User: A cysteine from the classic heme-attachment motif lies in the binding site of this target, a c-type cytochrome from Saccharospirillaceae. I have a minibinder to go with it.

Target: MMRQCSKIFLLLLLSSGVFATEFAPGEVVQRFCASCHARGIAGAPRSGDVSDWSARLAQHSFDEIAERGWQGSRRMPPKGYCQRCSYDDFVAALEEMLPQQLLP

Starting binder: DEEIVELVEKYTEKIDGSDNDEIAKYYDEFVSELKKLNDEEKKAALVVLKELKKNKDFLDKYPKFRGILFILIEELE

Predicted starting complex, target first:
Amino acid sequence: MMRQCSKIFLLLLLSSGVFATEFAPGEVVQRFCASCHARGIAGAPRSGDVSDWSARLAQHSFDEIAERGWQGSRRMPPKGYCQRCSYDDFVAALEEMLPQQLLP
Amino acid sequence: DEEIVELVEKYTEKIDGSDNDEIAKYYDEFVSELKKLNDEEKKAALVVLKELKKNKDFLDKYPKFRGILFILIEELE
Repeated sequence: MMRQCSKIFLLLLLSSGVFATEFAPGEVVQRFCASCHARGIAGAPRSGDVSDWSARLAQHSFDEIAERGWQGSRRMPPKGYCQRCSYDDFVAALEEMLPQQLLP
Repeated sequence: DEEIVELVEKYTEKIDGSDNDEIAKYYDEFVSELKKLNDEEKKAALVVLKELKKNKDFLDKYPKFRGILFILIEELE
């Protein structure tokens, strides 16, 4: 009885799928983006703000915004300092900051 | 300059120890203090900030401040 309970507990832990989530989009946002994008420091478009992101999308496509953030600009460090992010990780984090109605 | 280093250390710790609302407040305070500096003092502050930008251990230790540091360098140049 105790041996079977131990095996069931171990199998449940393995079924949780804990191998994959180093760069969940919400974690990337919190670790690398939020210090500037939560409250719009130095004009950074605010996470979740329709007006800020609509203004950017009026001038550039989503893909162009992603590429500019990846390469960096005078006021945004390349990749938001996420040196181990893939481009896809960065894009997913950007999507997390966009209001749902503006998602491509 | 020791006074400049102390100013930068103060706001590094304040910003890194804060939530996002407080970070915005301390950013504004830090910019205000930097504007009080004369041209020679601003150049000294820029040197300190640029040296910290090169220091990987510093950037890893103060993740909330490192983006602010990037912005401040661009503003002071």

How do they meet?

Expert: The binder's second helix lies along target residues Ala34 to Ile41, a stretch that includes that cysteine, Cys36. Its fifth helix reaches the target loop from Arg74 to Tyr81. Every structure and outcome here comes from a prediction model, with nothing measured. Each design is compared with the baseline, the best so far.

User: What does Asn20→Asp do in the binder?

Expert: It ranks lower. Asn20 rests against the target's Ala34 and Ala38, whereas the Asp design has no reliable pose. A negative charge may be poorly accommodated beside these small nonpolar residues.

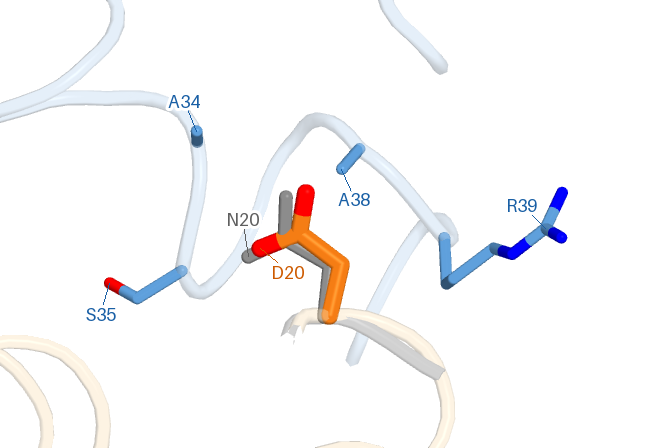
Asn20→Asp overlaid on the earlier pose near Ala34 and Ala38, with the old side chain gray, the new one orange and target residues blue. Here and below, any dashes link polar atoms that lie close in one sampled model; the text counts only contacts that most of the models share.

User: And Gly67→Phe + Glu74→Asp?

Expert: Computed binding goes down. Gly67 only grazes the target, while Phe67 meets its Phe32, Ser35 and Tyr81. Asp74 keeps the salt bridge to target Arg74 and adds one to Arg75. However, binder Arg66 loses target Phe32, and binder Phe70 loses Pro78. The new ring may displace its neighbors, though neither swap is tested alone.

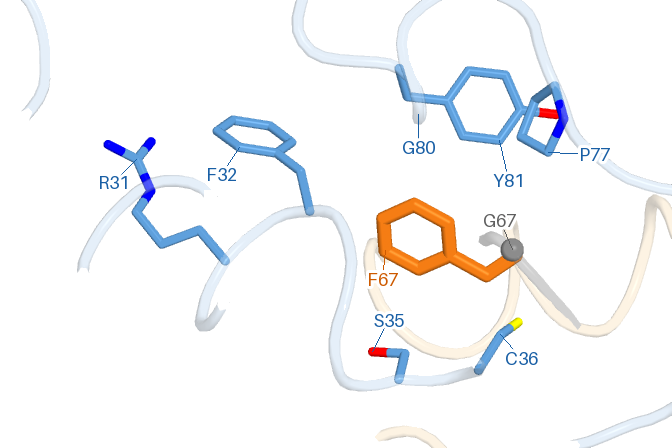
Gly67→Phe with target Phe32, Ser35 and Tyr81.

User: What about Ala24→Met?

Expert: That is a much poorer predicted binder, with no dependable placement. Ala24 sits against target Arg39, probably with too little room for a long side chain.

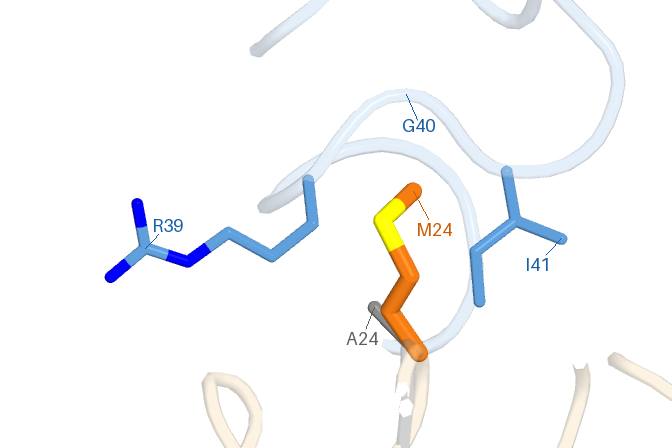
Ala24→Met with target Arg39, Gly40 and Ile41.

User: How does Phe70→Tyr fare?

Expert: The predicted effect is positive, and this becomes the baseline. Phe70 lies along the target loop from Arg74 to Pro78. Tyrosine keeps all that packing and also reaches Ser73, hydrogen bonding to its backbone. The added hydroxyl plausibly anchors a ring that already fits.

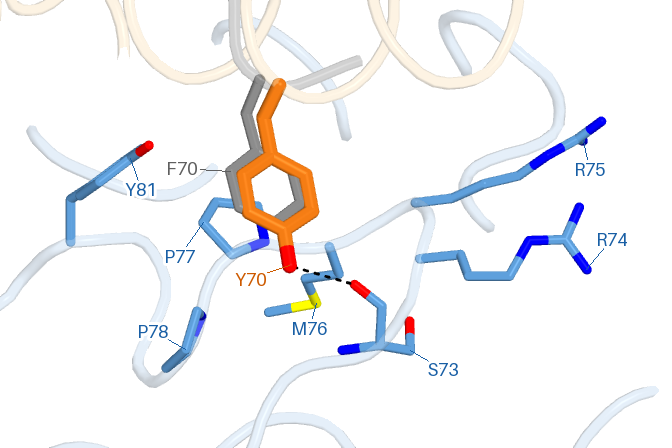
Phe70→Tyr with the target loop from Ser73 to Pro78.

User: What happens with Arg66→Glu?

Expert: It ranks far lower. Arg66 leans on target Tyr81, and with glutamate the model finds no convincing pose. Arginine's long chain and flat, positive tip suit an aromatic neighbor, which a shorter, negative side chain probably cannot match.

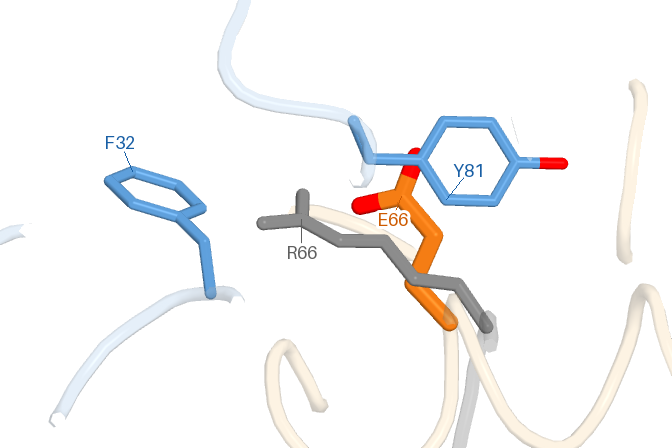
Arg66→Glu with target Phe32 and Tyr81.

User: And Asp21→Asn?

Expert: Computed binding is essentially unchanged, so the baseline stays. The salt bridge to target Arg39 gives way to simple packing. Binder Ile23 and Ala24 pick up target Ile41, while Asn20 loses Ala38. The charge pair seems dispensable, or the new packing makes up for it.

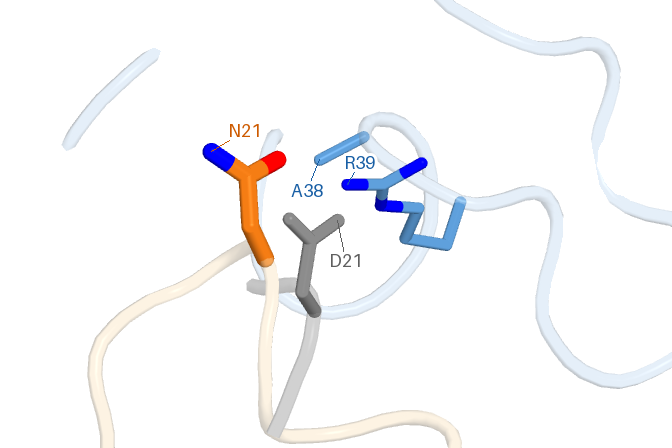
Asp21→Asn with target Ala38 and Arg39, the old binder overlaid on the new pose.

User: What does Tyr27→Thr give?

Expert: The swap is computed to be strongly unfavorable, and the pose becomes uncertain. Tyr27 covers target Ile41, a greasy side chain in a loop. Threonine is likely too short to shield it.

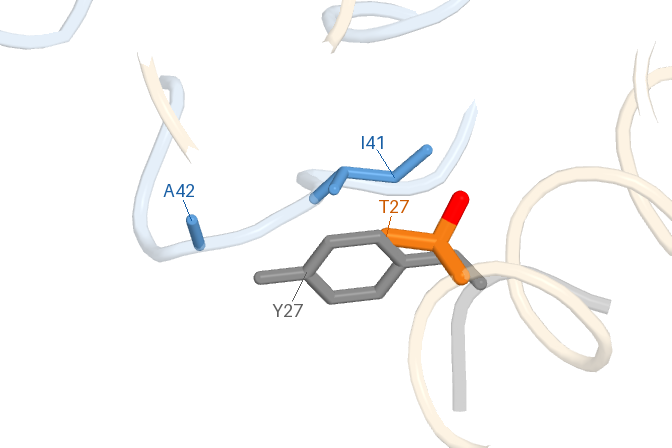
Tyr27→Thr with target Ile41 and Ala42.

User: How about Ile71→Lys?

Expert: Computed binding drops sharply. Ile71 makes a nonpolar contact with target Ala42, and the lysine design has no trustworthy pose. Burying a charge there, near the target's arginines, would probably be costly.

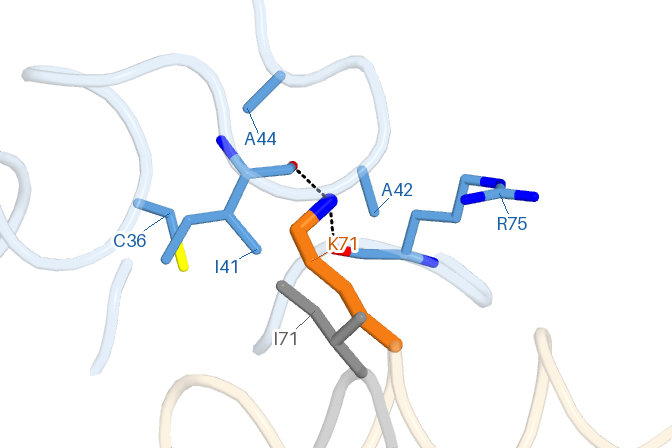
Ile71→Lys with target Ile41, Ala42 and Arg75.

User: And Lys64→Leu, in a binder loop?

Expert: It ranks much lower. Both side chains merely brush target Ser35, and binder Tyr70 even gains contact with Tyr81. The contacts don't explain this result.

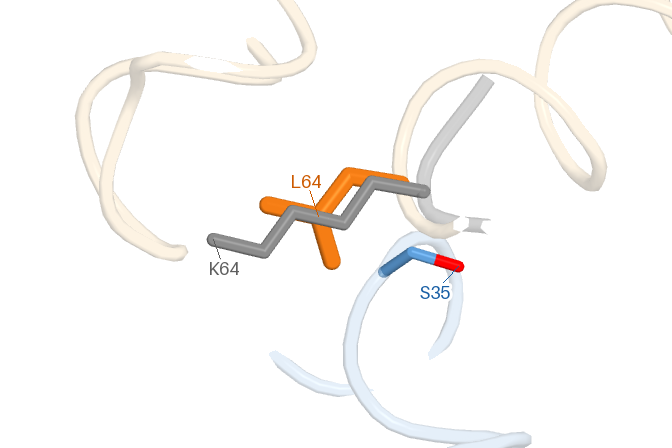
Lys64→Leu with target Ser35.

User: What comes of Tyr27→Glu + Tyr70→Leu?

Expert: The pair makes a far poorer predicted binder, lacking a credible pose. It removes the ring over target Ile41 along with the ring that hydrogen bonds to Ser73 and lines that loop. Either loss could be responsible.

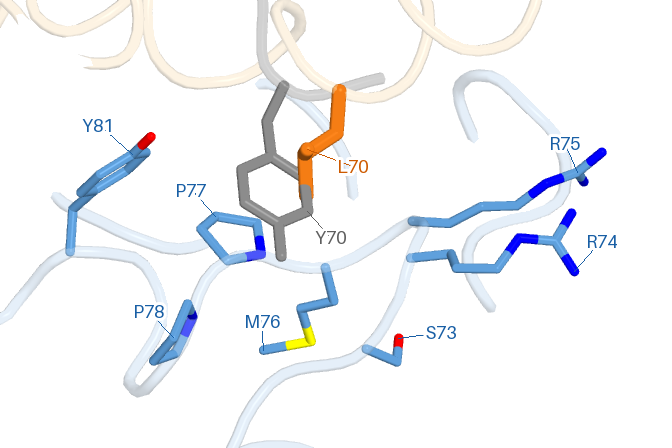
Tyr70→Leu overlaid on the earlier pose beside target Ser73 to Pro78.

User: What about Pro63→Glu?

Expert: Computed binding goes up, and the baseline now carries Glu63 as well as Tyr70. Pro63 has no lasting contact with the target, but glutamate reaches from this binder loop to form a salt bridge with target Arg31. Tyr70 also gains Tyr81. The new charge pair probably helps, though removing proline may relax the loop too.

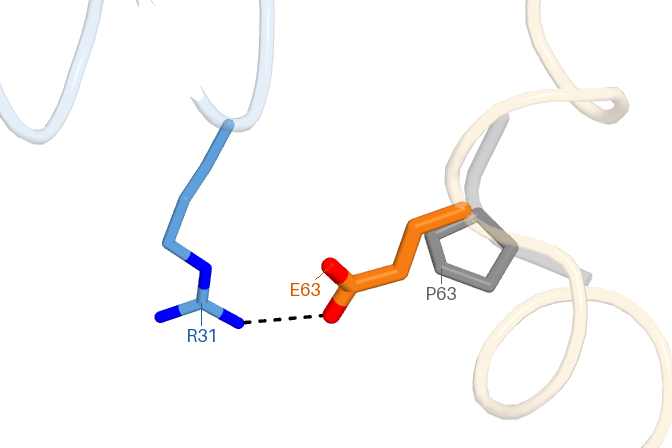
Pro63→Glu with target Arg31.

User: How does Ile68→Tyr do?

Expert: The predicted effect is strongly negative. Like Ile68, the tyrosine touches target Ile41, and it adds Cys36 and a hydrogen bond to the Ser35 backbone. Yet binder Tyr70 loses its bond to Ser73, Ala24 leaves Arg39, and Arg66 leaves Phe32. The larger ring seems to shift the binder, costing more than its new contacts repay.

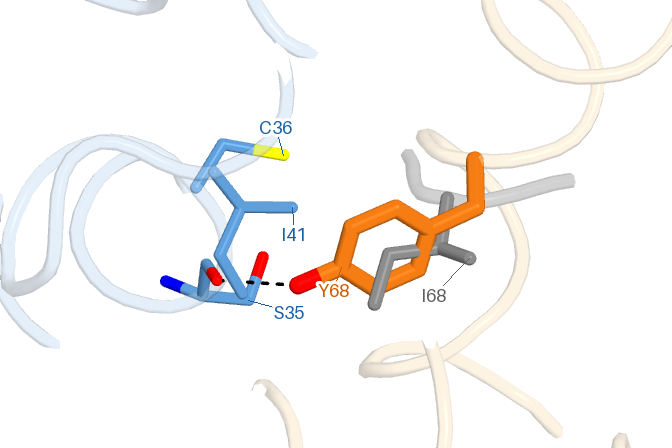
Ile68→Tyr with target Ser35, Cys36 and Ile41.

User: And Ala24→Phe + Tyr70→Ser?

Expert: This design ranks far lower and cannot be placed with confidence. Phenylalanine may crowd target Arg39, as methionine seems to, while serine is too small to span the loop that Tyr70 covers. Their separate effects are unknown.

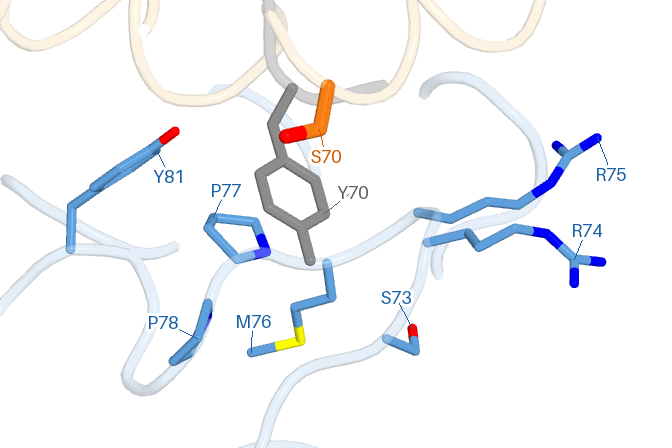
Tyr70→Ser with target Ser73 to Pro78 and Tyr81.

User: What does Tyr27→Asp do?

Expert: Computed binding falls steeply, with no well-defined pose. The ring on target Ile41 gives way to a short, charged group. Together with the threonine and glutamate designs, this suggests Ile41 needs a broad, largely nonpolar partner.

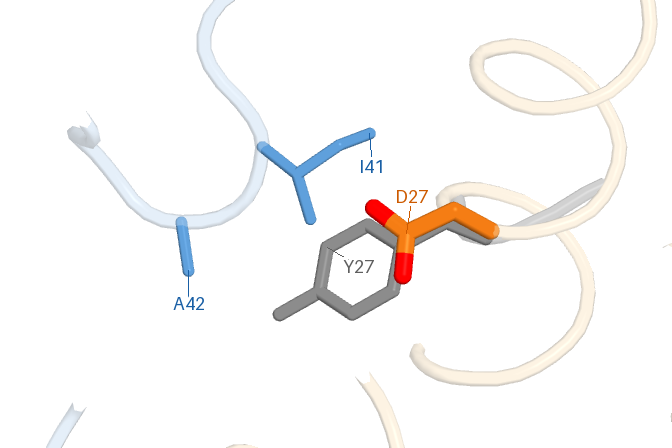
Tyr27→Asp overlaid on the earlier pose near target Ile41 and Ala42.

User: And Tyr70→Met?

Expert: It is computed to be very unfavorable. Methionine touches target Arg74, Met76 and Pro77, but gives up Arg75, Pro78, Tyr81 and the hydrogen bond to Ser73. A new salt bridge from binder Glu74 to Arg75 doesn't rescue it. Greasiness alone seems insufficient here, and the loop appears to favor a flat ring.

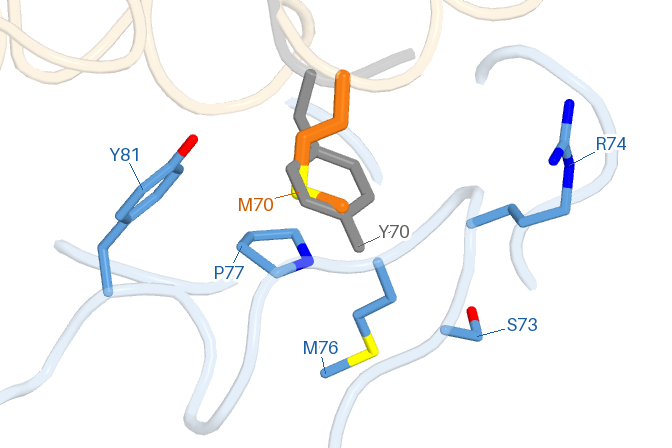
Tyr70→Met with target Ser73, Arg74, Met76, Pro77 and Tyr81, the old binder overlaid on the new pose.

User: What about Asp21→Leu + Glu74→Asp?

Expert: This is a better predicted binder, and both swaps join the baseline. Leu21 trades the salt bridge with target Arg39 for packing and a backbone hydrogen bond. Asp74 pairs with both target Arg74 and Arg75, where glutamate pairs only with Arg74. Binder Ile23 and Ala24 gain Ile41, and Asn20 leaves Ala38 and bonds to the Gln30 backbone. Neither swap can take the credit alone, especially as Asp74 also appears in the lower-ranking Phe67 design.

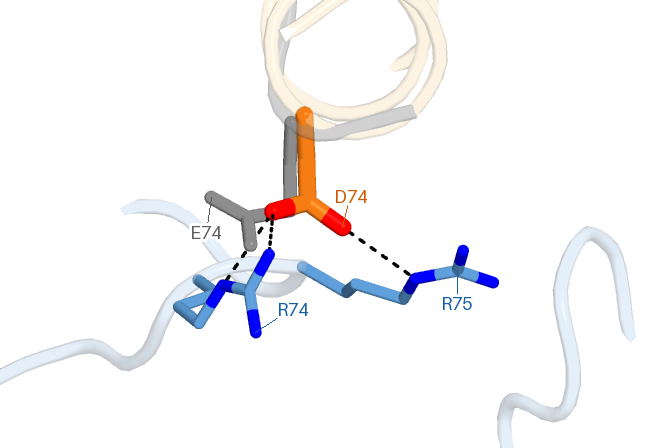
Glu74→Asp with target Arg74 and Arg75.

User: And Asn20→Tyr + Leu21→Ile?

Expert: It ranks lower. Tyr20 keeps the bond to target Gln30 and adds packing on Ser35 and Ala38. Ile21 still touches Arg39 but lacks the backbone hydrogen bond. Binder Arg66 gains a bond to the Arg31 backbone, yet Ile23 loses Ser35, and both Ile23 and Ala24 lose Ile41. Either swap may be unseating the second helix.

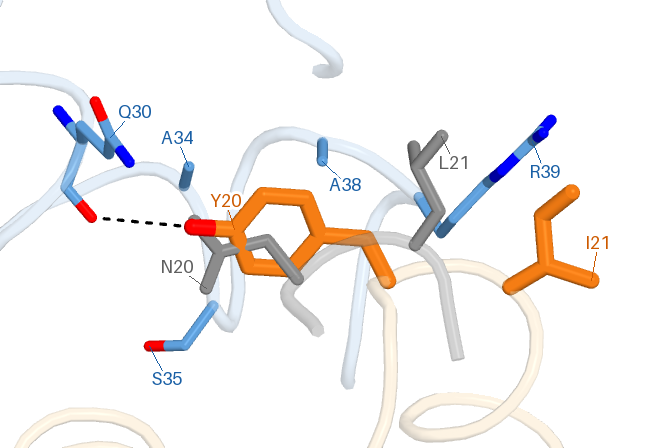
Asn20→Tyr + Leu21→Ile with target Gln30, Ala34, Ser35, Ala38 and Arg39.

User: Which design is best overall, and what does this target want?

Expert: The best carries Asp21→Leu + Pro63→Glu + Phe70→Tyr + Glu74→Asp. It ranks far higher than the start, and its predicted interface is confident.

Final binder: DEEIVELVEKYTEKIDGSDNLEIAKYYDEFVSELKKLNDEEKKAALVVLKELKKNKDFLDKYEKFRGILYILIDELE

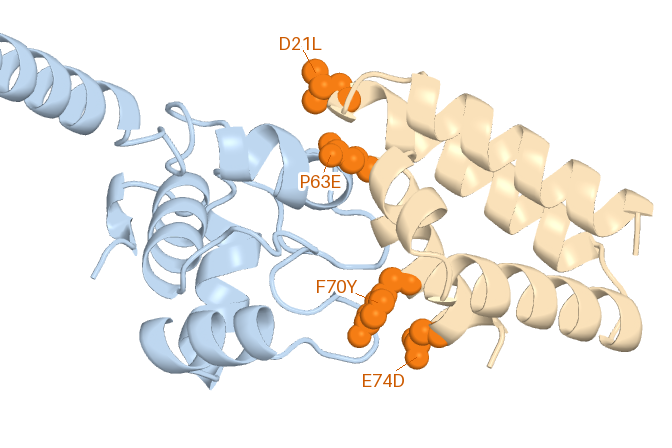
The final complex, with the target pale blue, the binder pale orange and side chains that differ from the start as orange spheres.

The predictions favor tyrosine at binder position 70, lying along the target's Arg74 to Pro78 loop and bonding to the Ser73 backbone. They also favor a nonpolar patch over target Ile41 and Ala42, built from Tyr27, Ile23, Ile68, Ile71 and a small Ala24. Arg66 suits target Tyr81, and Lys64 is worth keeping for reasons the contacts don't reveal.

Acids suit particular target arginines, with Glu63 facing Arg31, and Asp74 and Glu75 facing Arg74 and Arg75. Arg39 needs no acid, since Leu21 packs there in the best design, next to a neutral Asn20.

The predictions argue against acids at positions 20, 27 and 66, lysine at 71, and losing the ring at 27 or 70. They also disfavor bulk at 24, 68 and possibly 67, as added contacts seem to help little when they displace those already in place.